# An antibody Fv against an M15 family metallopeptidase

The starting design was an antibody Fv directed at an M15 family metallopeptidase from an Armatimonadota bacterium. How it sat on the enzyme was uncertain, since it could not be placed reliably. All structures and binding effects described here were predicted by computation, and none was measured at the bench.

Target sequence: MSASKAGLDPEFVKKLNRFEEALAKQDIKVVMTCGYRSLEEQNKLYAKGRTAPGSIVTNARGGYSWHNWGLAADYAFIINGKVTWNGPWDIFGKVAASCGLEWGGGWKKFKDRPHVQWTKGQTLAQMRAAKRARQ

Starting design: VH: QVQLVQSGAEVKKPGSSVKVSCKASGYTFTDYDIHWVRQAPGQGLEWMGIITLDYSNTYYNQRFKGRVTITADESTSTAYMELSSLRSEDTAVYYCARDSDFHPFIAYWGQGTLVTVSS VL: DIVMTQTPLSLSVTPGQPASISCRSSQSLFDDEFGPSLHWYLQKPGQSPQLLIYKVFNQASGVPDRFSGSGSGTDFTLKISRVEAEDVGVYYCMQSHSRLNTFGQGTKLEIK

Predicted starting complex, target first:
């Protein structure tokens, strides 16, 4: 089941739709596994294994993930009807770039191959500061 | 880029305490957790504890049973580890280390601080 | 505590030959959404540890392609397809699945 595109920036959704279509033209089928995640949801994930039961799954607090601003999405491949993270990531990354998306697998530091984002040249700090100013 | 610079080597007597500093640079200090890890001579790595700088929460390896205290000073971008009631088996290199951006793992290491406990 | 057990504890390898290091956890590191938090570090002689592989499969910046990781659940493997002289050192696996991070005992790699 694909994650909902609800909560994503409308222009970002257009880029994602083009991206998915471009991959399909190369016989690469993907499914979105994560899209928008609220600040509250992110803080609940951050708390797991720290102040709440479960395992440590993320280092990002609310507002420290592009998913919190509706400008990131994670994908997996569908191969032989099954969801898998073993697939043609190099092609995935090239197609993402051709659609104006930043690909996490191309990062020099901590790579995140499933991840695509569209920051519009802004930083997460700027996004948090802008939110505080509106409140 | 990311740098963690630790205080210099120390020689301590049994029963005393040591406080090792770790000055961070090249990033926003409060955005990332700091771990402390030690390595006795000829031995493996032993995780000691962590401080989460956003809420100043600490979590310690119970093997140290209240002898370790991890603190931080945001104004100087410096983390500290204090180990009390020192014994000879506490002789080790002590490392501070920074956590990663999104995924929970140790990403960057300080140069290490040798603490020698001898009479 | 999650106990991490490495085998072998020592390797002597002829340059150009492959090497394989096993790491087993006492509890499953399974997470179907975020994947296993199992990482590999290399400590070269006289140096601090350095990140080699994170999240089982991902090479850290500057790590040659000859290093690869695999595994799931409780069983994980680091492979070096062709060992070079610069690969000497002690390799540690580490789990961050629990808040109490734990390392394996280390595997010393030497050139024969």
């Amino acid at each position: 089941m694909s994650a909902s595109k609800a909560g994503l920036d409308p222009e970002f959704v257009k880029k994602l739709n083009r991206f998915e279509e471009a991959l399909a033209k190369q016989d690469i089928k993907v499914v979105m596994t994560c899209g928008y995640r609220s600040l509250e949801e992110q803080n609940k994930l951050y708390a797991k294994g720290r102040t709440a039961p479960g395992s440590i799954v993320t280092n990002a607090r609310g507002g420290y993930s592009w998913h919190n601003w509706g400008l990131a999405a994670d994908y997996a491949f569908i191969i032989n009807g099954k969801v898998t993270w073993n697939g043609p990531w190099d092609i995935f990354g090239k197609v993402a770039a051709s659609c104006g998306l930043e690909w996490g697998g191309g990062w020099k530091k901590f790579k995140d191959r499933p991840h695509v984002q569209w920051t519009k040249g802004q930083t997460l700090a700027q996004m948090r500061a802008a939110k505080r100013a509106r409140q | 880029q990311v740098q963690l610079v630790q205080s210099g080597a120390e020689v301590k007597k049994p029963g005393s305490s040591v406080k090792v500093s770790c000055k961070a640079s090249g990033y926003t200090f409060t955005d990332y957790d700091i771990h402390w890890v030690r390595q006795a001579p000829g031995q493996g790595l032993e995780w000691m504890g962590i401080i989460t700088l956003d809420y100043s929460n600490t979590y310690y390896n119970q093997r140290f049973k209240g002898r370790v205290t991890i603190t931080a000073d945001e104004s100087t971008s410096t983390a500290y580890m204090e180990l009390s009631s020192l014994r000879s088996e506490d002789t080790a290199v002590y490392y501070c280390a920074r956590d990663s951006d999104f995924h929970p793992f140790i990403a960057y290491w300080g140069q290490g601080t040798l603490v020698t406990v001898s009479s | 505590d999650i106990v991490m057990t490495q085998t072998p504890l020592s390797l002597s390898v002829t340059p150009g030959q492959p090497a394989s290091i096993s790491c087993r956890s006492s509890q499953s590191l399974f997470d179907d959404e975020f994947g296993p938090s199992l990482h590999w570090y290399l400590q070269k002689p006289g140096q601090s540890p350095q990140l080699l592989i994170y999240k089982v499969f991902n090479q850290a910046s500057g790590v040659p392609d000859r290093f690869s990781g695999s595994g799931s659940g409780t069983d994980f493997t680091l492979k070096i397809s062709r060992v070079e002289a610069e690969d000497v050192g002690v390799y540690y696996c580490m789990q961050s699945h629990s808040r109490l991070n734990t390392f394996g005992q280390g595997t010393k790699l030497e050139i024969k």

Antibody residues are marked HC (heavy chain) or LC (light chain) and numbered sequentially along each chain; unmarked residues belong to the target. Each mutant was made from, and compared with, the best design so far, called the reference.

## 1. HC Pro104

Mutating HC proline 104 to asparagine, in CDR-H3, reduced predicted binding. Proline restricts the backbone, so its removal may have loosened the loop, but neither design had a dependable placement to show this.

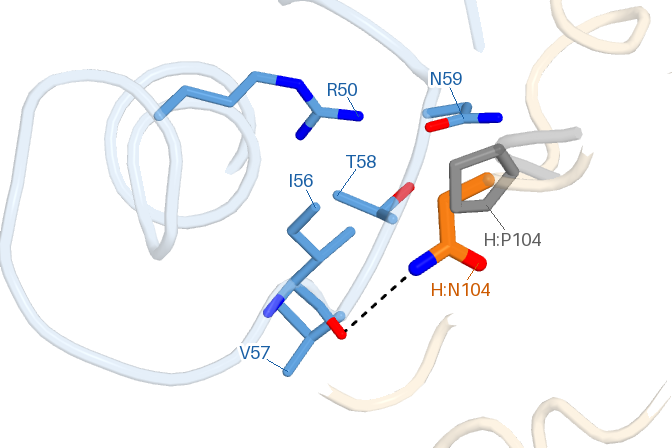
HC proline 104 (gray) to asparagine (orange), with target residues in blue, including Ile56, Val57 and Thr58. Throughout, dashed lines are the polar contacts of just the one model drawn; only those that persist from model to model count as bonds in the text.

## 2. LC Arg99

The CDR-L3 mutation of LC arginine 99 to tyrosine ranked worse. A flexible cation gave way to a neutral aromatic ring. With the complex still ill defined, no contact could explain the result.

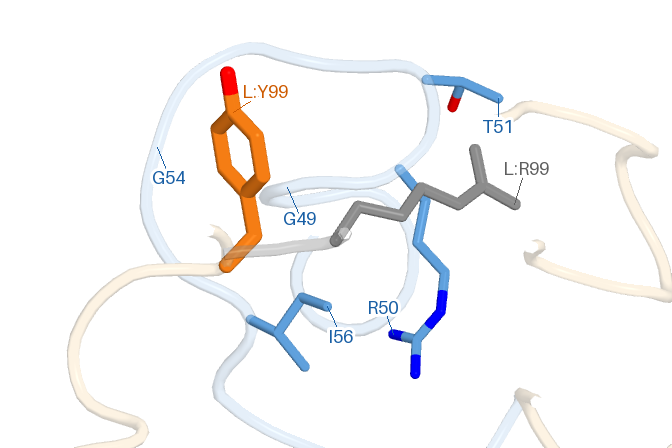
LC arginine 99 to tyrosine, with target Gly49, Gly54 and Ile56.

## 3. HC Asp31 and His103

Changing HC aspartate 31 to phenylalanine and HC histidine 103 to glycine brought a predicted loss. CDR-H1 shed a charge and CDR-H3 gained backbone freedom, but the placement remained too uncertain to implicate either.

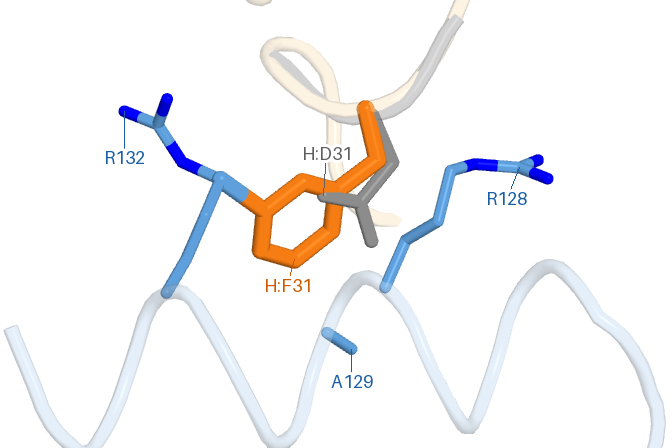
HC aspartate 31 to phenylalanine, with target Arg128, Ala129 and Arg132 and the old binder superimposed on the new pose.

## 4. HC Ser100 and Phe102

HC serine 100 to threonine, paired with HC phenylalanine 102 to proline, ranked worse. Both substitutions narrow the conformations open to CDR-H3, though there were no trustworthy contacts to interpret. The starting design remained the reference.

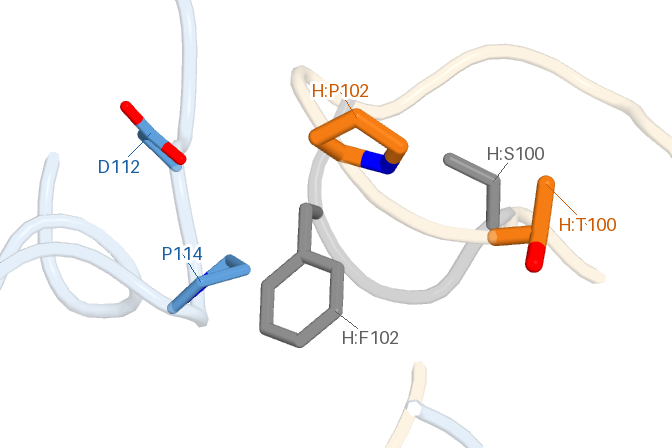
HC serine 100 to threonine and HC phenylalanine 102 to proline, with target Asp112 and Pro114 and the old binder overlaid on the new pose.

## 5. LC Asp32

Mutating LC aspartate 32 to phenylalanine produced a large predicted gain, and this mutant became the reference. The Fv now adopted a defined pose, with the new CDR-L1 ring resting against Val31, Thr33 and Val83. These strand residues offer a largely nonpolar surface, which probably rewarded an aromatic ring where a carboxylate would have been costly to strip of water.

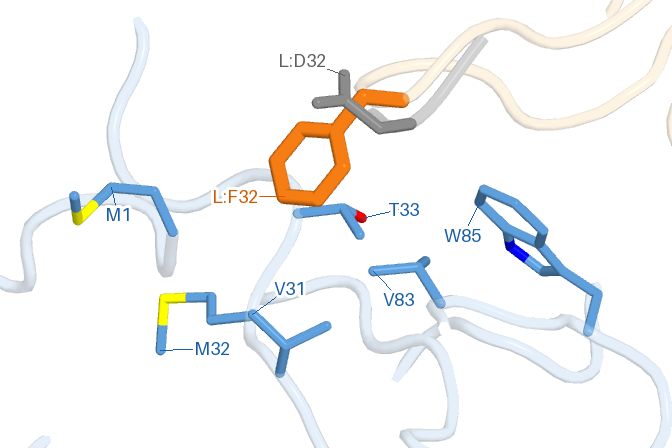
LC aspartate 32 to phenylalanine, with target Val31, Thr33 and Val83 and the old binder superimposed on the new pose.

## 6. LC Phe30

LC phenylalanine 30 to methionine left predicted binding essentially unchanged and was not retained. Both side chains reached from CDR-L1 to lie against Trp85, suggesting that hydrophobic bulk sufficed here without aromaticity.

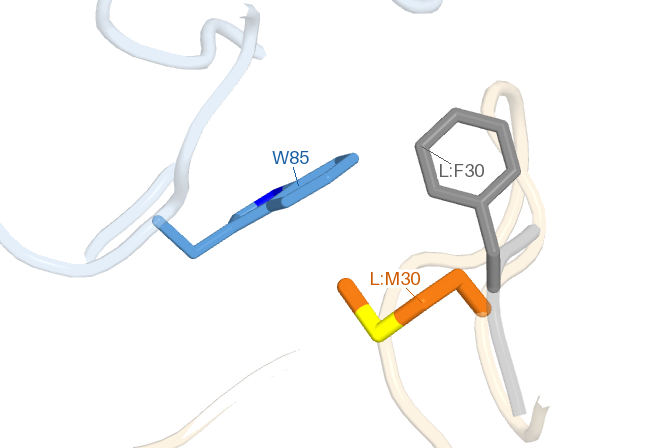
LC phenylalanine 30 to methionine, with target Trp85.

## 7. HC Asp99 and Asp101

Together, HC aspartate 99 to threonine and HC aspartate 101 to proline improved predicted binding, and both were carried forward. HC Asp99 had hydrogen-bonded to Asn59, which the threonine only grazed in this model. The proline met Phe110, as its predecessor had. A nonpolar ring plausibly suited that aromatic neighbour better and may have steadied CDR-H3, but neither mutation was tested alone.

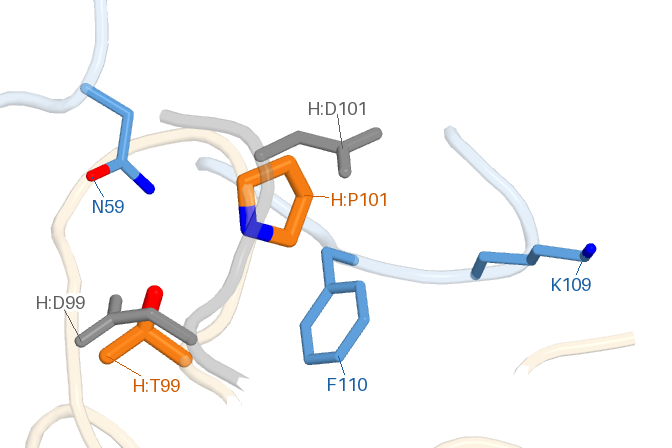
HC aspartate 99 to threonine and HC aspartate 101 to proline, with target Asn59, Lys109 and Phe110.

## 8. HC Tyr32 and LC Phe32

The mutant combining HC tyrosine 32 to tryptophan with LC phenylalanine 32 to valine ranked worse. In CDR-H1, either ring merely brushed Asn59. LC Phe32, however, had covered Met1, Val31, Thr33 and Val83, whereas valine reached only Thr33. This shrunken nonpolar contact was the likelier cause, although the HC mutation may have contributed.

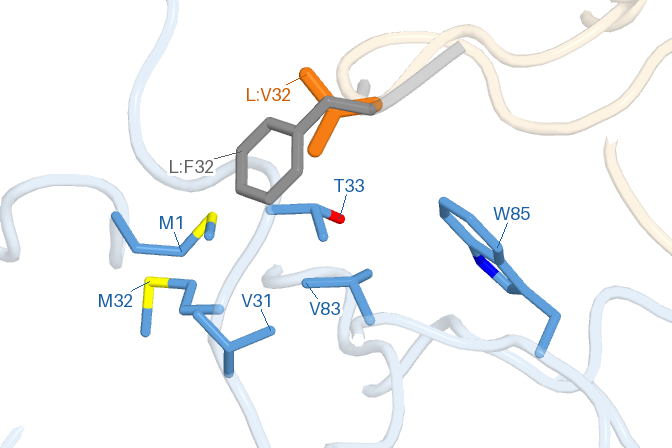
LC phenylalanine 32 to valine, with target Met1, Val31, Thr33 and Val83.

## 9. LC Phe57 and Ala60

In CDR-L2, LC phenylalanine 57 to isoleucine and LC alanine 60 to glycine gave a predicted gain, and both entered the reference. The isoleucine kept the contact with Trp85 and a backbone hydrogen bond to Arg113, while also nestling against Trp89, Arg113 and Pro114. LC position 60 made no persistent contact in either form. Elsewhere, LC Arg99 came to touch Ser55. The branched side chain may have fitted better, or glycine may have let the loop settle.

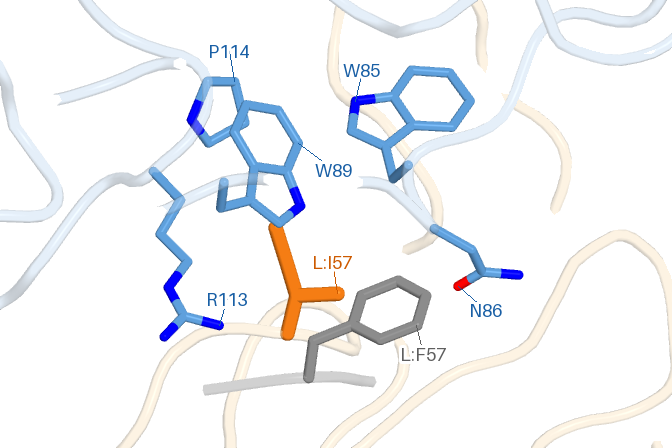
LC phenylalanine 57 to isoleucine, with target Trp85, Trp89, Arg113 and Pro114.

## 10. HC Asp33 and Thr99

With HC aspartate 33 to lysine and HC threonine 99 to isoleucine, predicted binding was reduced. HC Asp33, in CDR-H1, had formed a salt bridge with Arg50; the lysine lay against Ile56 instead. HC Thr99 hydrogen-bonded to Asn59 in the current reference, but isoleucine, lacking a hydroxyl, only skimmed it.

HC Asp54 also lost its packing against Tyr46, and the hydrogen bonds from HC Phe102 to Asn59 and from HC His103 to Asp112 disappeared. The pair seemed to unsettle a wider polar network.

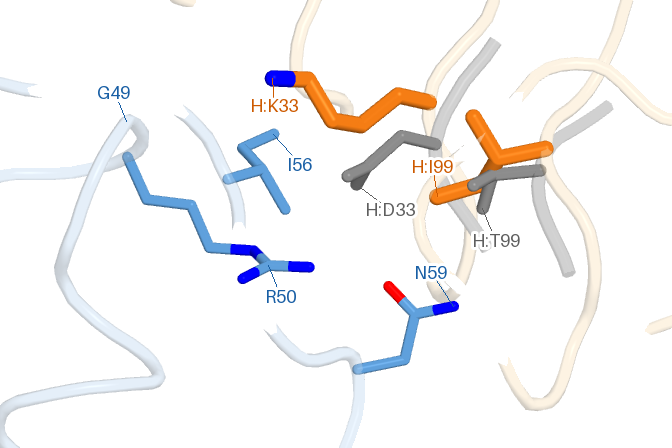
HC aspartate 33 to lysine and HC threonine 99 to isoleucine, with target Arg50, Ile56 and Asn59.

## 11. LC Glu33 and Ile57

LC glutamate 33 to aspartate, made alongside LC isoleucine 57 to phenylalanine, ranked worse. The CDR-L1 glutamate had formed a salt bridge with Arg37, while the shorter aspartate made only glancing contact with Thr33. The restored phenylalanine matched the isoleucine's contacts, so that broader footprint was not unique to isoleucine. The lost ion pair was the more plausible explanation, though it was not isolated.

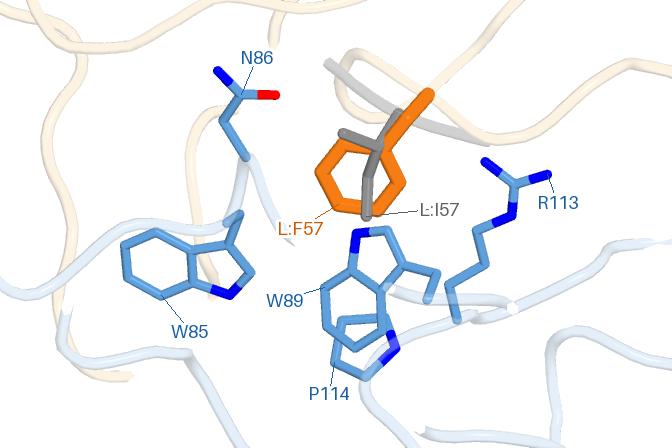
LC isoleucine 57 to phenylalanine, with target Trp85, Trp89, Arg113 and Pro114.

## 12. LC Gly35

Mutating LC glycine 35 to glutamate caused a large predicted loss. This CDR-L1 glycine had scarcely met Trp85. Glutamate pressed against Trp85 and Pro114 but brought its negative charge close to Asp112. Packing was also lost between HC His103 and Asp112, and between LC Arg99 and Ser55. Repulsion, perhaps compounded by crowding, probably outweighed the added contact.

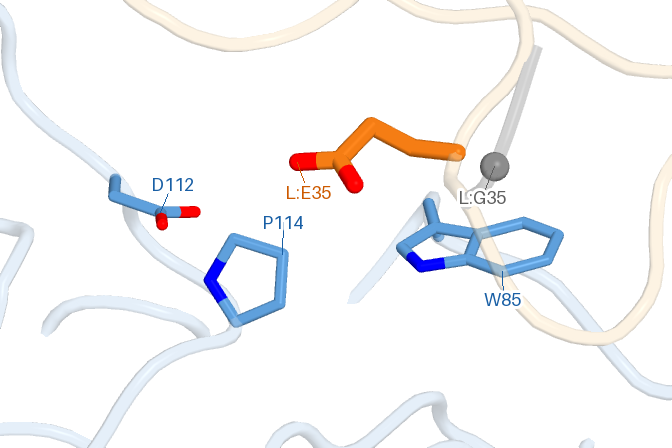
LC glycine 35 to glutamate, with target Trp85, Asp112 and Pro114.

## 13. LC Arg99

LC arginine 99 to leucine ranked about level with the reference and was not kept. Arginine had lain along Gly49, Gly54 and Ser55, hydrogen-bonding to the Gly49 backbone. Leucine touched Gly49 and Ile56 and bonded through its own backbone to Ser55, while HC His103 lost its packing against Asp112. These exchanges apparently balanced, so the charge seemed dispensable in this pose, although tyrosine had fared worse in the starting design.

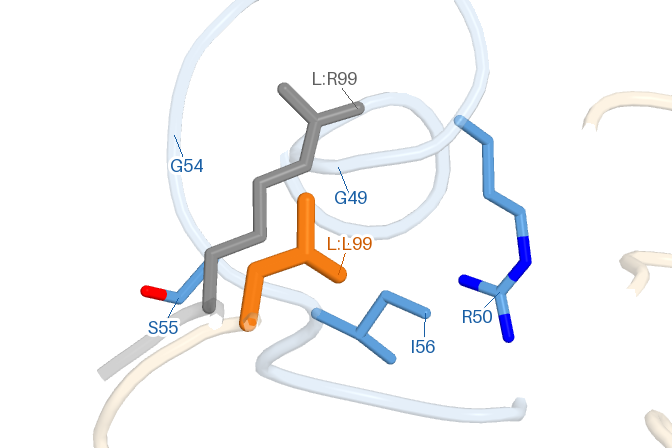
LC arginine 99 to leucine, with target Gly49, Gly54, Ser55 and Ile56.

## 14. HC Asp54 and Phe102

After HC aspartate 54 to glutamine and HC phenylalanine 102 to tyrosine, predicted binding was about the same, and the reference stood. In CDR-H2, glutamine stayed against Tyr46 without the former hydrogen bond, and replaced the salt bridge to Arg61 with packing and a hydrogen bond. HC Asp31 took up an ion pair with Arg61, possibly compensating. In CDR-H3, tyrosine preserved the main-chain pairing with Asn59 but lost the backbone bond to Thr58.

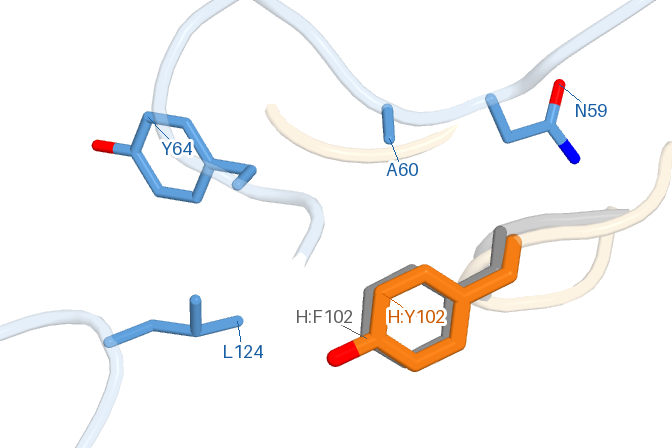
HC phenylalanine 102 to tyrosine, with target Asn59, Ala60, Tyr64 and Leu124.

## 15. HC Ser100 and Phe105

HC serine 100 to glycine with HC phenylalanine 105 to valine made little difference to predicted binding, and neither was adopted. Both CDR-H3 positions lost contact with Phe110, although glycine retained the backbone hydrogen bond to Asn59. Elsewhere, LC Tyr54 ceased to rest against Lys111, as did LC Arg99 against Ser55. New contacts of LC Gln59 with Lys111 and LC Ser61 with Lys109 may have offset these losses.

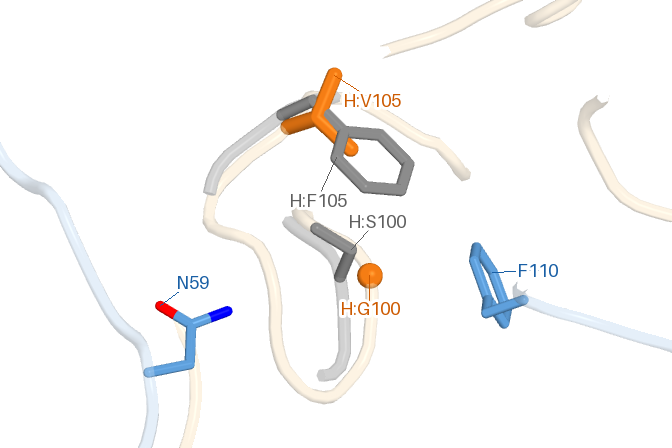
HC serine 100 to glycine and HC phenylalanine 105 to valine, with target Asn59 and Phe110.

## The final design and the target's preferences

Mutant 9 was the best design overall, ranking far better than the start and having a confidently predicted interface. It carried HC aspartate 99 to threonine, HC aspartate 101 to proline, LC aspartate 32 to phenylalanine, LC phenylalanine 57 to isoleucine and LC alanine 60 to glycine.

Final design: VH: QVQLVQSGAEVKKPGSSVKVSCKASGYTFTDYDIHWVRQAPGQGLEWMGIITLDYSNTYYNQRFKGRVTITADESTSTAYMELSSLRSEDTAVYYCARTSPFHPFIAYWGQGTLVTVSS VL: DIVMTQTPLSLSVTPGQPASISCRSSQSLFDFEFGPSLHWYLQKPGQSPQLLIYKVINQGSGVPDRFSGSGSGTDFTLKISRVEAEDVGVYYCMQSHSRLNTFGQGTKLEIK

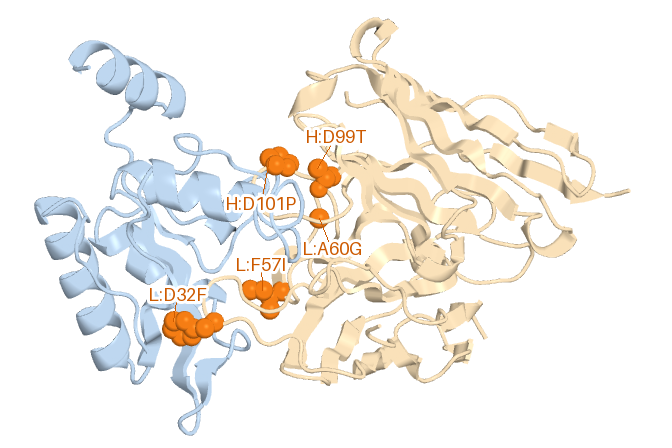
The final complex, with the target pale blue, the binder pale orange and side chains that differ from the start as orange spheres.

The predictions most clearly favored a large hydrophobic side chain at LC position 32, covering Val31, Thr33 and Val83. Nonpolar residues also suited LC positions 30 and 57, around Trp85, and HC position 101, against Phe110, although the evidence for the latter two came from paired mutations.

Around these patches, the favored designs supplied polar partners: an acid at HC position 33 for Arg50, one with glutamate's reach at LC position 33 for Arg37, and CDR-H3 hydrogen bonds to Asn59 and Asp112. LC position 99 and HC positions 54, 100, 102 and 105 tolerated some substitutions.

The predictions argued against a small or acidic residue at LC position 32, against combinations that broke the salt bridges to Arg50 or Arg37, and especially against replacing LC Gly35 with an acid beside Asp112.